# Shaping a Minibinder Around a Loop Tyrosine

A tyrosine projects from a loop of the target, a NadR/Ttd14 AAA domain-containing protein from Chloroflexota, and a 68-residue minibinder was modelled around it. None of the binders described here was made or assayed; their structures and binding effects are all computed.

Target sequence: MSFKHDPPLIGIVGVCASGKTTLINELQRMGYSCRHIAQEHSYVQNMWQRLTNPDLLIYLAASYETTLTRRNINWTLHEYQVQLDRLQHAREQAHVHIDTNQRSAPEVLLTAKDHIDRFLSAQN

Starting binder: GLSPANMKKLIDAEILIMKAKYNGGDDPELLRRAREVLGMSEADFAAAMAYEDDFDKFARRWEEWLNR

Backbone model:
């Protein structure tokens, strides 16, 4: 069994208001090694890989419309599209994609945890 | 926008800055290298580093500096 990190590292990416901070906080409380990667703000398409190179990358999907309903985020479709473009490489390479548009924060957590635990078990 | 050569410098500087920030603190050697890649004085670089968390703003400051 060969992970890149010890303990295995979980990376989380997604646009602003996709729920990254909440998910990361809860996974950390459960004892997972998990980090936010600010890919949505980077000029470098593979910054997530260069900085951390996580064992598992989770991409959180949220539509522009959903981001507007989740908090008092005052941003334009253009600003949202810029973040999506910066996330393209991470989205294509992510091991797990979670659609957050129809899921609550607890549901996103349970989904992520199931994927993480299956990944960690499959490496035995 | 930026020429291909200047875009490469900006990308190289972002990598160095982000590594300095996330590899156990503000590694001064990596930051010095980033400053040298961009050709900025210590004072101008320090001012641009106020925007390290929003690299679009950092890049705008550098582009303005290049064009002054």
């Amino acid at each position: 069994m060969s992970f890149k990190h010890d303990p295995p590292l979980i990376g989380i990416v997604g646009v602003c208001a996709s729920g990254k901070t909440t998910l990361i906080n809860e996974l950390q409380r459960m004892g997972y090694s998990c980090r936010h990667i600010a890919q949505e703000h980077s000029y470098v398409q593979n910054m997530w890989q260069r900085l951390t190179n996580p064992d598992l990358l989770i991409y959180l999907a949220a539509s522009y419309e959903t981001t507007l309903t989740r908090r008092n985020i005052n941003w334009t479709l253009h600003e949202y599209q810029v973040q999506l473009d910066r996330l393209q490489h991470a989205r294509e390479q992510a091991h797990v994609h979670i659609d957050t548009n129809q899921r609550s924060a607890p549901e996103v957590l349970l989904t992520a945890k199931d994927h993480i635990d299956r990944f960690l078990s499959a490496q035995n | 926008g930026l020429s291909p050569a200047n875009m490469k410098k900006l990308i190289d500087a972002e990598i160095l800055i982000m590594k300095a920030k996330y590899n156990g603190g503000d590694d001064p050697e990596l930051l010095r290298r980033a400053r040298e890649v961009l050709g900025m004085s210590e004072a101008d670089f320090a001012a641009a580093m106020a925007y390290e968390d929003d690299f679009d703003k950092f890049a705008r400051r550098w582009e303005e500096w290049l064009n002054r």

That tyrosine, Y43, lay against L10 on binder helix 1 and F55 and A59 on helix 4. Binder D56 hydrogen-bonded to it, while E14 bonded to its backbone and to neighbouring S42. Binder I11 rested on target V44, and M18 on target M47 and L51. Each round introduced substitutions into the parent sequence, meaning the best design up to that point.

## Round 1: D56E

D56E was predicted to make little difference to binding. The aspartate had hydrogen-bonded to target Y43 and formed a salt bridge with R86. Glutamate, one methylene longer, lost the hydrogen bond but kept the bridge and packed against R86, apparently an even trade. D56 was retained.

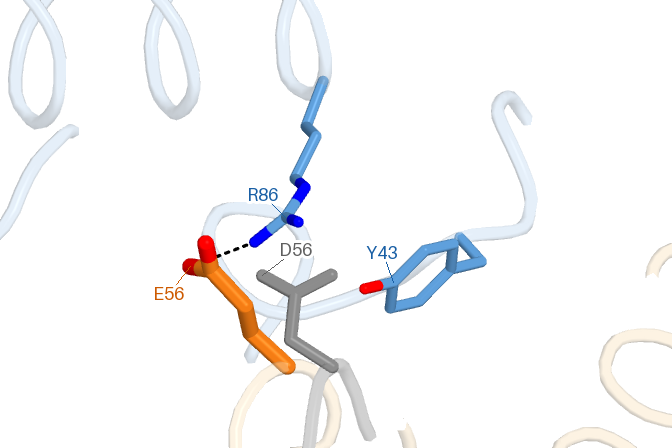
D56E beside target Y43 and R86, with the old side chain gray, the new one orange and target residues blue. In every panel, a dashed line is a polar contact in that particular model; a bond that most other predictions lack is treated as absent in the text.

## Round 2: L10T, I15R and F55K

With L10T, I15R and F55K, predicted affinity was greatly lowered, and the variant was discarded. L10 and F55 had flanked target Y43, while I15 grazed V44, M47 and R50. No reliable complex emerged, perhaps because polar groups had replaced the nonpolar surroundings of the tyrosine ring.

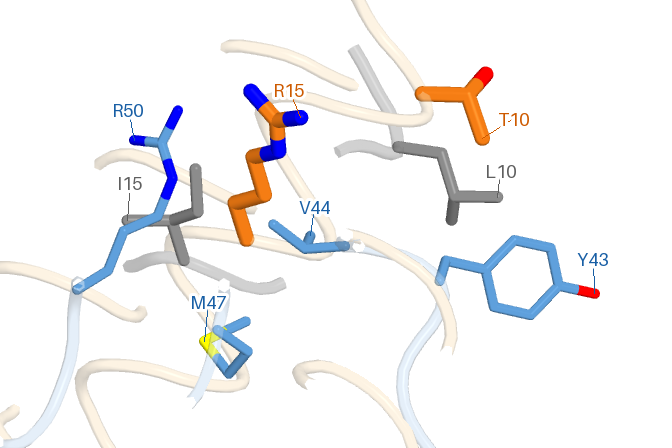
L10T and I15R overlaid on the parent's pose, near target Y43, V44, M47 and R50.

## Round 3: E14T, D56Y and A59N

Combining E14T, D56Y and A59N was expected to be very detrimental to binding. All three original residues had touched target Y43, and the variant could not be placed with confidence. Removing the carboxylates that bonded to target S42, Y43 and R86 is a plausible cause. The parent sequence stood.

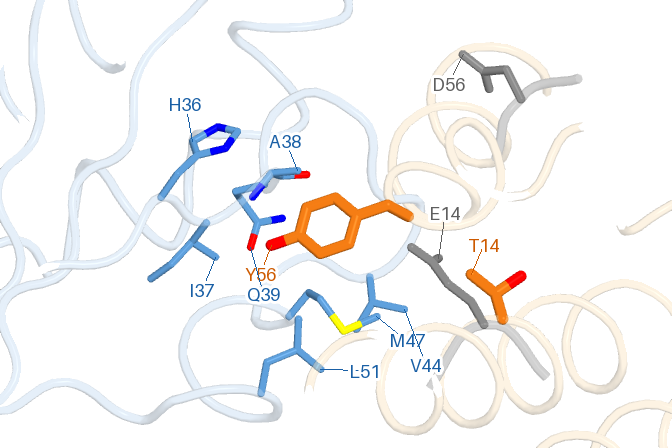
E14T and D56Y overlaid on the parent's pose, with target residues including A38, V44, M47 and L51.

## Round 4: L10F, E14D and K19V

The L10F, E14D and K19V variant was predicted to associate far less readily and was dropped. Its pose was uncertain. K19 had only brushed target L51, so likelier explanations are that aspartate fell short of target S42 or that phenylalanine crowded Y43.

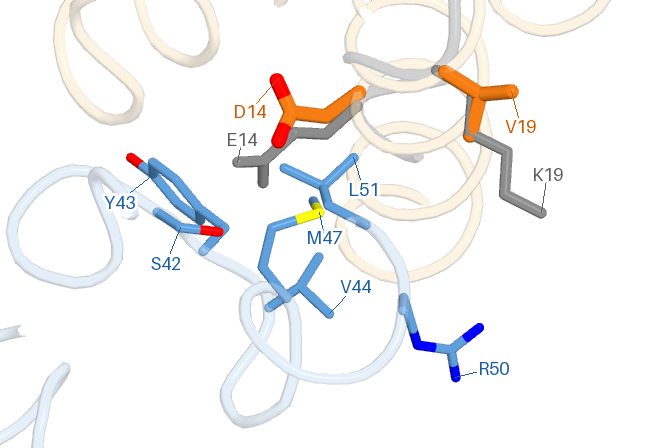
E14D and K19V overlaid on the parent's pose, near target S42, Y43, M47 and L51.

## Round 5: M18W

After M18W, the complex was expected to form more readily. The methionine on helix 1 had lain against target M47 and L51; tryptophan kept those contacts and also reached A38 and S42. Its broad, rigid indole probably covered this largely nonpolar patch more completely. The variant became the parent sequence.

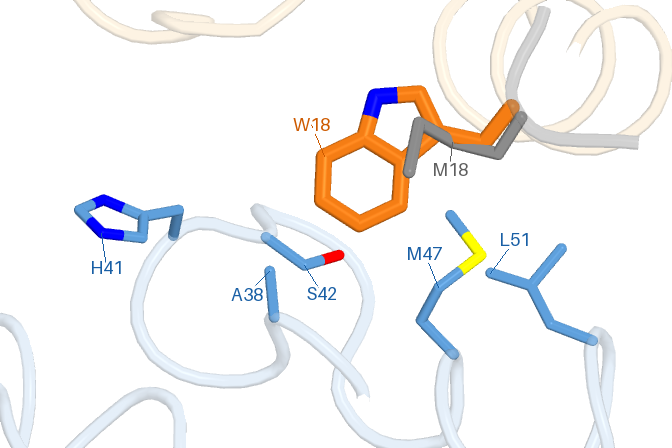
M18W among target A38, H41, S42, M47 and L51.

## Round 6: E14M, Y22F and F55Q

Under E14M, Y22F and F55Q, computed affinity moved sharply downward, and none was kept. The set removed the carboxylate that bonded to target S42, the hydroxyl of a ring resting on R35, L51 and T52, and an aromatic partner of Y43. No dependable pose remained, and these losses could not be weighed separately.

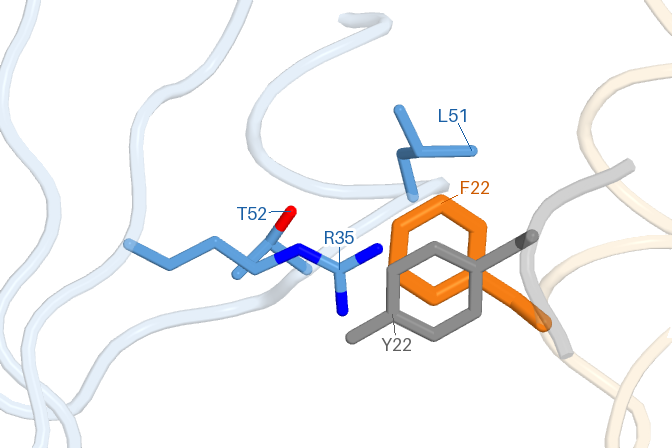
Y22F beside target R35, L51 and T52.

## Round 7: Y22W

Y22W was predicted to impair binding. At this helix 1 position, tyrosine and tryptophan both packed against target R35, L51 and T52, so the contacts do not explain the decline. The larger ring found no new partner, and Y22 stayed.

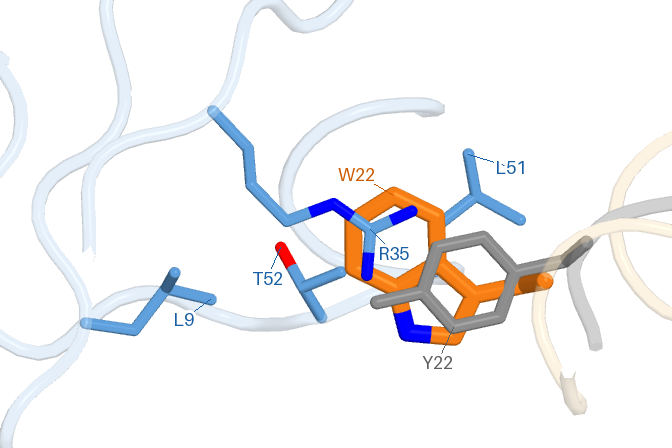
Y22W beside target L9, R35, L51 and T52.

## Round 8: I15L

With I15L alone, predicted affinity was greatly lowered. In the parent sequence, I15 on helix 1 now sat against target V44 and R50, whereas the leucine variant had no convincing binding mode. Because the two residues are isomers, shape probably mattered more than hydrophobicity: isoleucine branches closer to the backbone. I15 was retained.

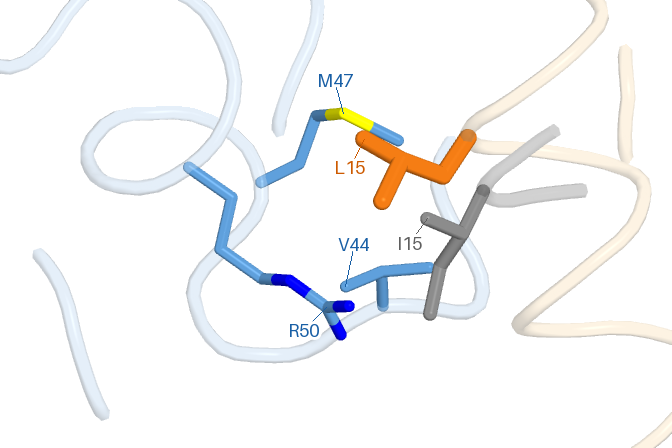
I15L beside target V44, M47 and R50.

## Round 9: L10R, I15F and F55D

Together, L10R, I15F and F55D were computed to be very harmful to binding and were rejected. Charges replaced hydrophobic neighbours of target Y43, and a bulky ring replaced the isoleucine on V44 and R50. Either change could explain why the model settled on no clear complex.

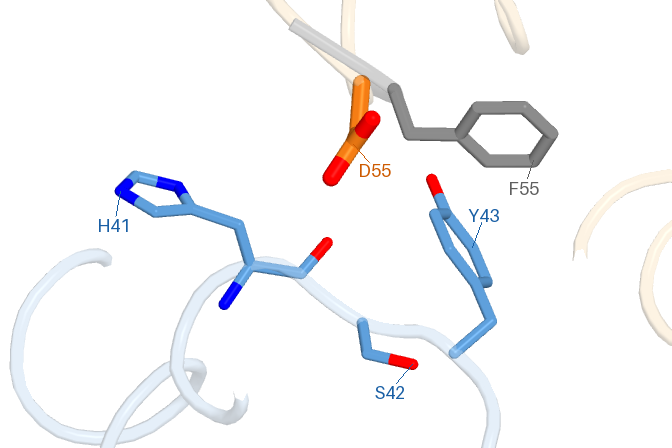
F55D overlaid on the parent's pose, near target H41, S42 and Y43.

## Round 10: I11E, E14D and I15T

The variant carrying I11E, E14D and I15T was predicted to associate much less readily. I11 had only skimmed target Y43 and V44, but binder E14 and I15 had made firm contacts. Shortening E14 and making I15 smaller and polar may have loosened helix 1, although no trustworthy pose showed this. The parent sequence was unchanged.

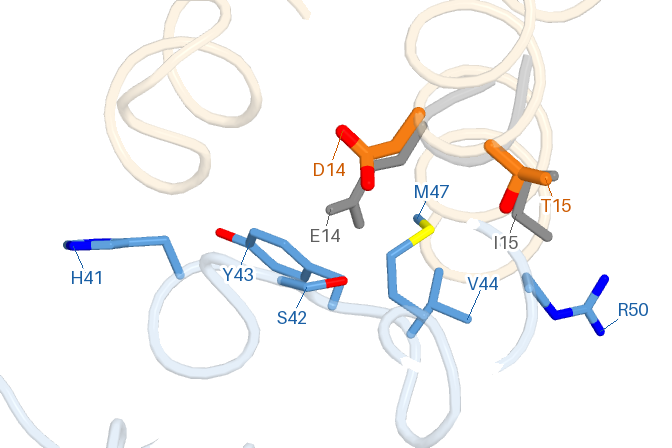
E14D and I15T overlaid on the parent's pose, near target S42, Y43, V44, M47 and R50.

## Round 11: W18K, K19E and R33E

After W18K, K19E and R33E, the complex was expected to form far less readily, and the set was discarded. K19 had been peripheral, and R33 on helix 2 had no lasting target contact. Replacing the indole over target M47 and L51 with a charge is the natural suspect, but it was not tested alone and the variant's pose was unresolved.

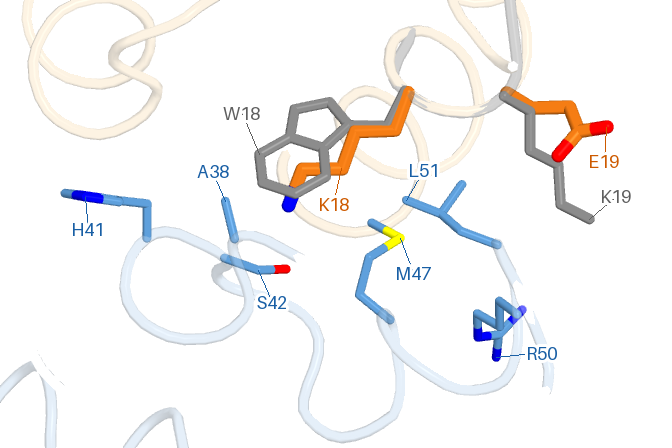
W18K and K19E overlaid on the parent's pose, near target A38, M47, R50 and L51.

## Round 12: M7R

Under M7R, modelled affinity moved downward. Both side chains, early in helix 1, made only glancing contact with target Y43, so the contacts offer no clear reason. M7 was kept.

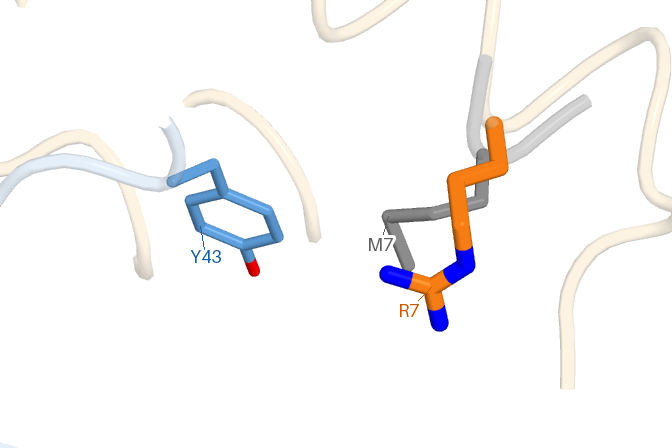
M7R beside target Y43.

## Round 13: F55M, W62Y and R68Q

F55M, W62Y and R68Q together were predicted to improve binding. Like the phenylalanine, M55 packed against target Y43, but its backbone also hydrogen-bonded to Y43 and to the backbone of H41. A flexible side chain may have let helix 4 settle closer to the target loop. Positions 62 and 68 had no persistent target contact before or after, though they may have contributed indirectly. All three substitutions entered the parent sequence.

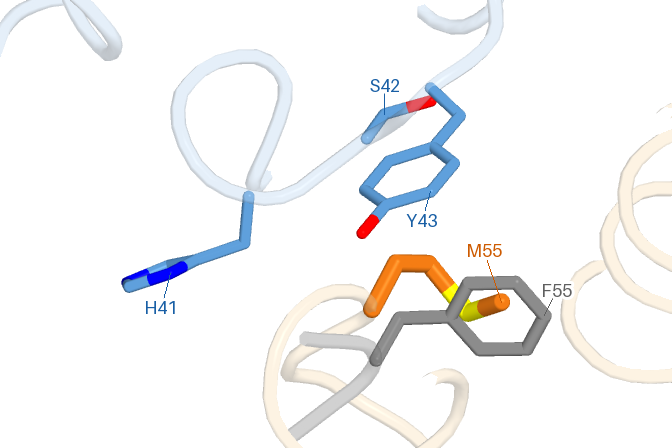
F55M beside target H41, S42 and Y43.

## Round 14: E14Q, W18Y and D56E

With E14Q, W18Y and D56E, predicted affinity was much reduced, and the parent sequence stood. No secure pose was found. D56E had been roughly neutral in the starting design, which points tentatively to the lost charge near target S42 or the smaller ring over A38, M47 and L51.

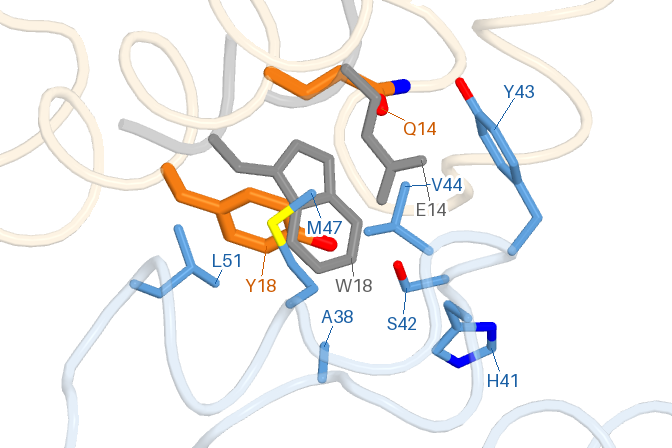
W18Y and E14Q among target A38, S42, Y43, M47 and L51.

## Round 15: E14D, W18K and M55F

The combination of E14D, W18K and M55F was expected to be highly detrimental to binding and was not adopted. It shortened the side chain reaching target S42, put a charge at the position facing M47 and L51, and restored the earlier phenylalanine by Y43. The modelled complex was too uncertain to show which mattered most.

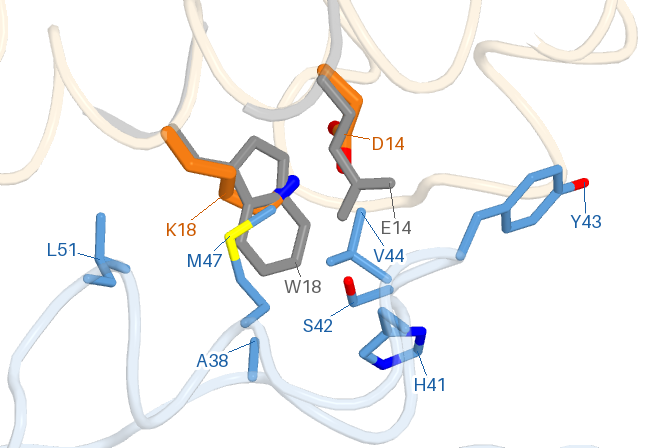
W18K and E14D overlaid on the parent's pose, near target S42, Y43, M47 and L51.

## Round 16: E14Y, Y22D and D56S

The E14Y, Y22D and D56S variant was computed to associate far less readily and was set aside. In the parent sequence, these positions hydrogen-bonded to target S42, R35 and Y43, respectively. Disturbing polar contacts across the whole site, including the salt bridge to R86, probably explains the lack of a credible pose.

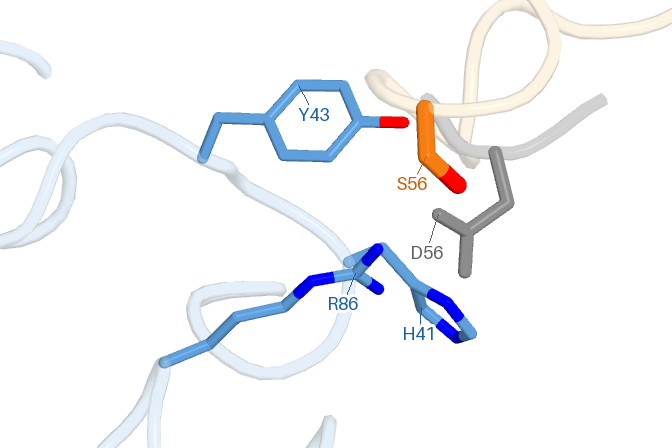
D56S beside target H41, Y43 and R86.

## Round 17: M7F, E14W and D54E

After M7F, E14W and D54E, the complex was expected to form much less readily. M7 had by now come to rest on target Y43, and binder loop residue D54 lightly touched target H41. The variant had no well-defined placement, possibly because tryptophan could not reproduce the hydrogen bonds of E14. None was carried forward.

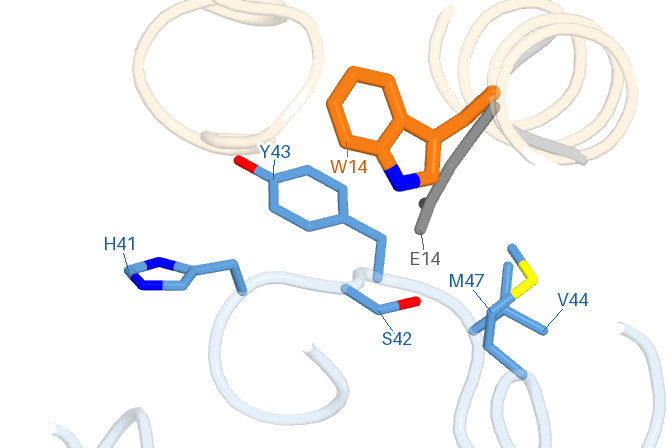
E14W overlaid on the parent's pose, near target S42, Y43 and M47.

## Round 18: N6Q, E52A and E64A

Under N6Q, E52A and E64A, predicted affinity moved sharply upward. These positions, in helix 1, a loop and helix 4, made no sustained target contact before or after. Elsewhere, binder D54 gained a hydrogen bond to target H41. Removing negative charges may have altered the binder's loop or its overall electrostatics, but the contacts explain the gain only in part, and no substitution can be singled out. All three were kept.

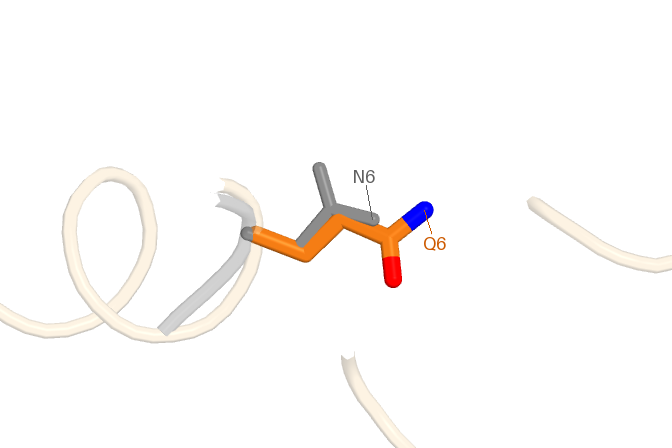
N6Q, with no target residue close enough to be drawn.

## The resulting design

The best design came from round 18 and was predicted to bind far better than the start. It carried N6Q, M18W, E52A, F55M, W62Y, E64A and R68Q.

Final binder: GLSPAQMKKLIDAEILIWKAKYNGGDDPELLRRAREVLGMSEADFAAAMAYADDMDKFARRYEAWLNQ

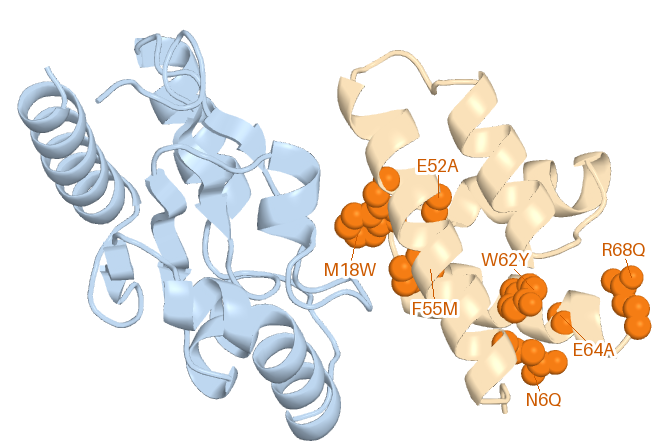
The whole final complex, with the target pale blue, the binder pale orange and side chains that differ from the start as orange spheres.

## What this target wants from a binder

The predictions favor a binder that surrounds target Y43 with nonpolar side chains, here M7, M55 and A59, and hydrogen-bonds to the loop that carries it. Binder E14 engages S42 and the Y43 backbone, while D54 and the backbone of M55 engage H41. An acidic residue at binder position 56 pairs with target R86, with aspartate and glutamate performing similarly when compared directly.

Along helix 1, the predictions favor specific shapes: isoleucine at 15 against target V44 and R50, tryptophan at 18 across A38, H41, S42, M47 and L51, and tyrosine at 22 against R35, L51 and T52.

They disfavor leucine at binder position 15, tryptophan at 22 and arginine at 7, each tested alone. Every variant that replaced E14, put lysine at 18, or placed a polar or charged residue at 10 or 55 also fared far worse, although those substitutions always came with others, so their individual costs remain inferred.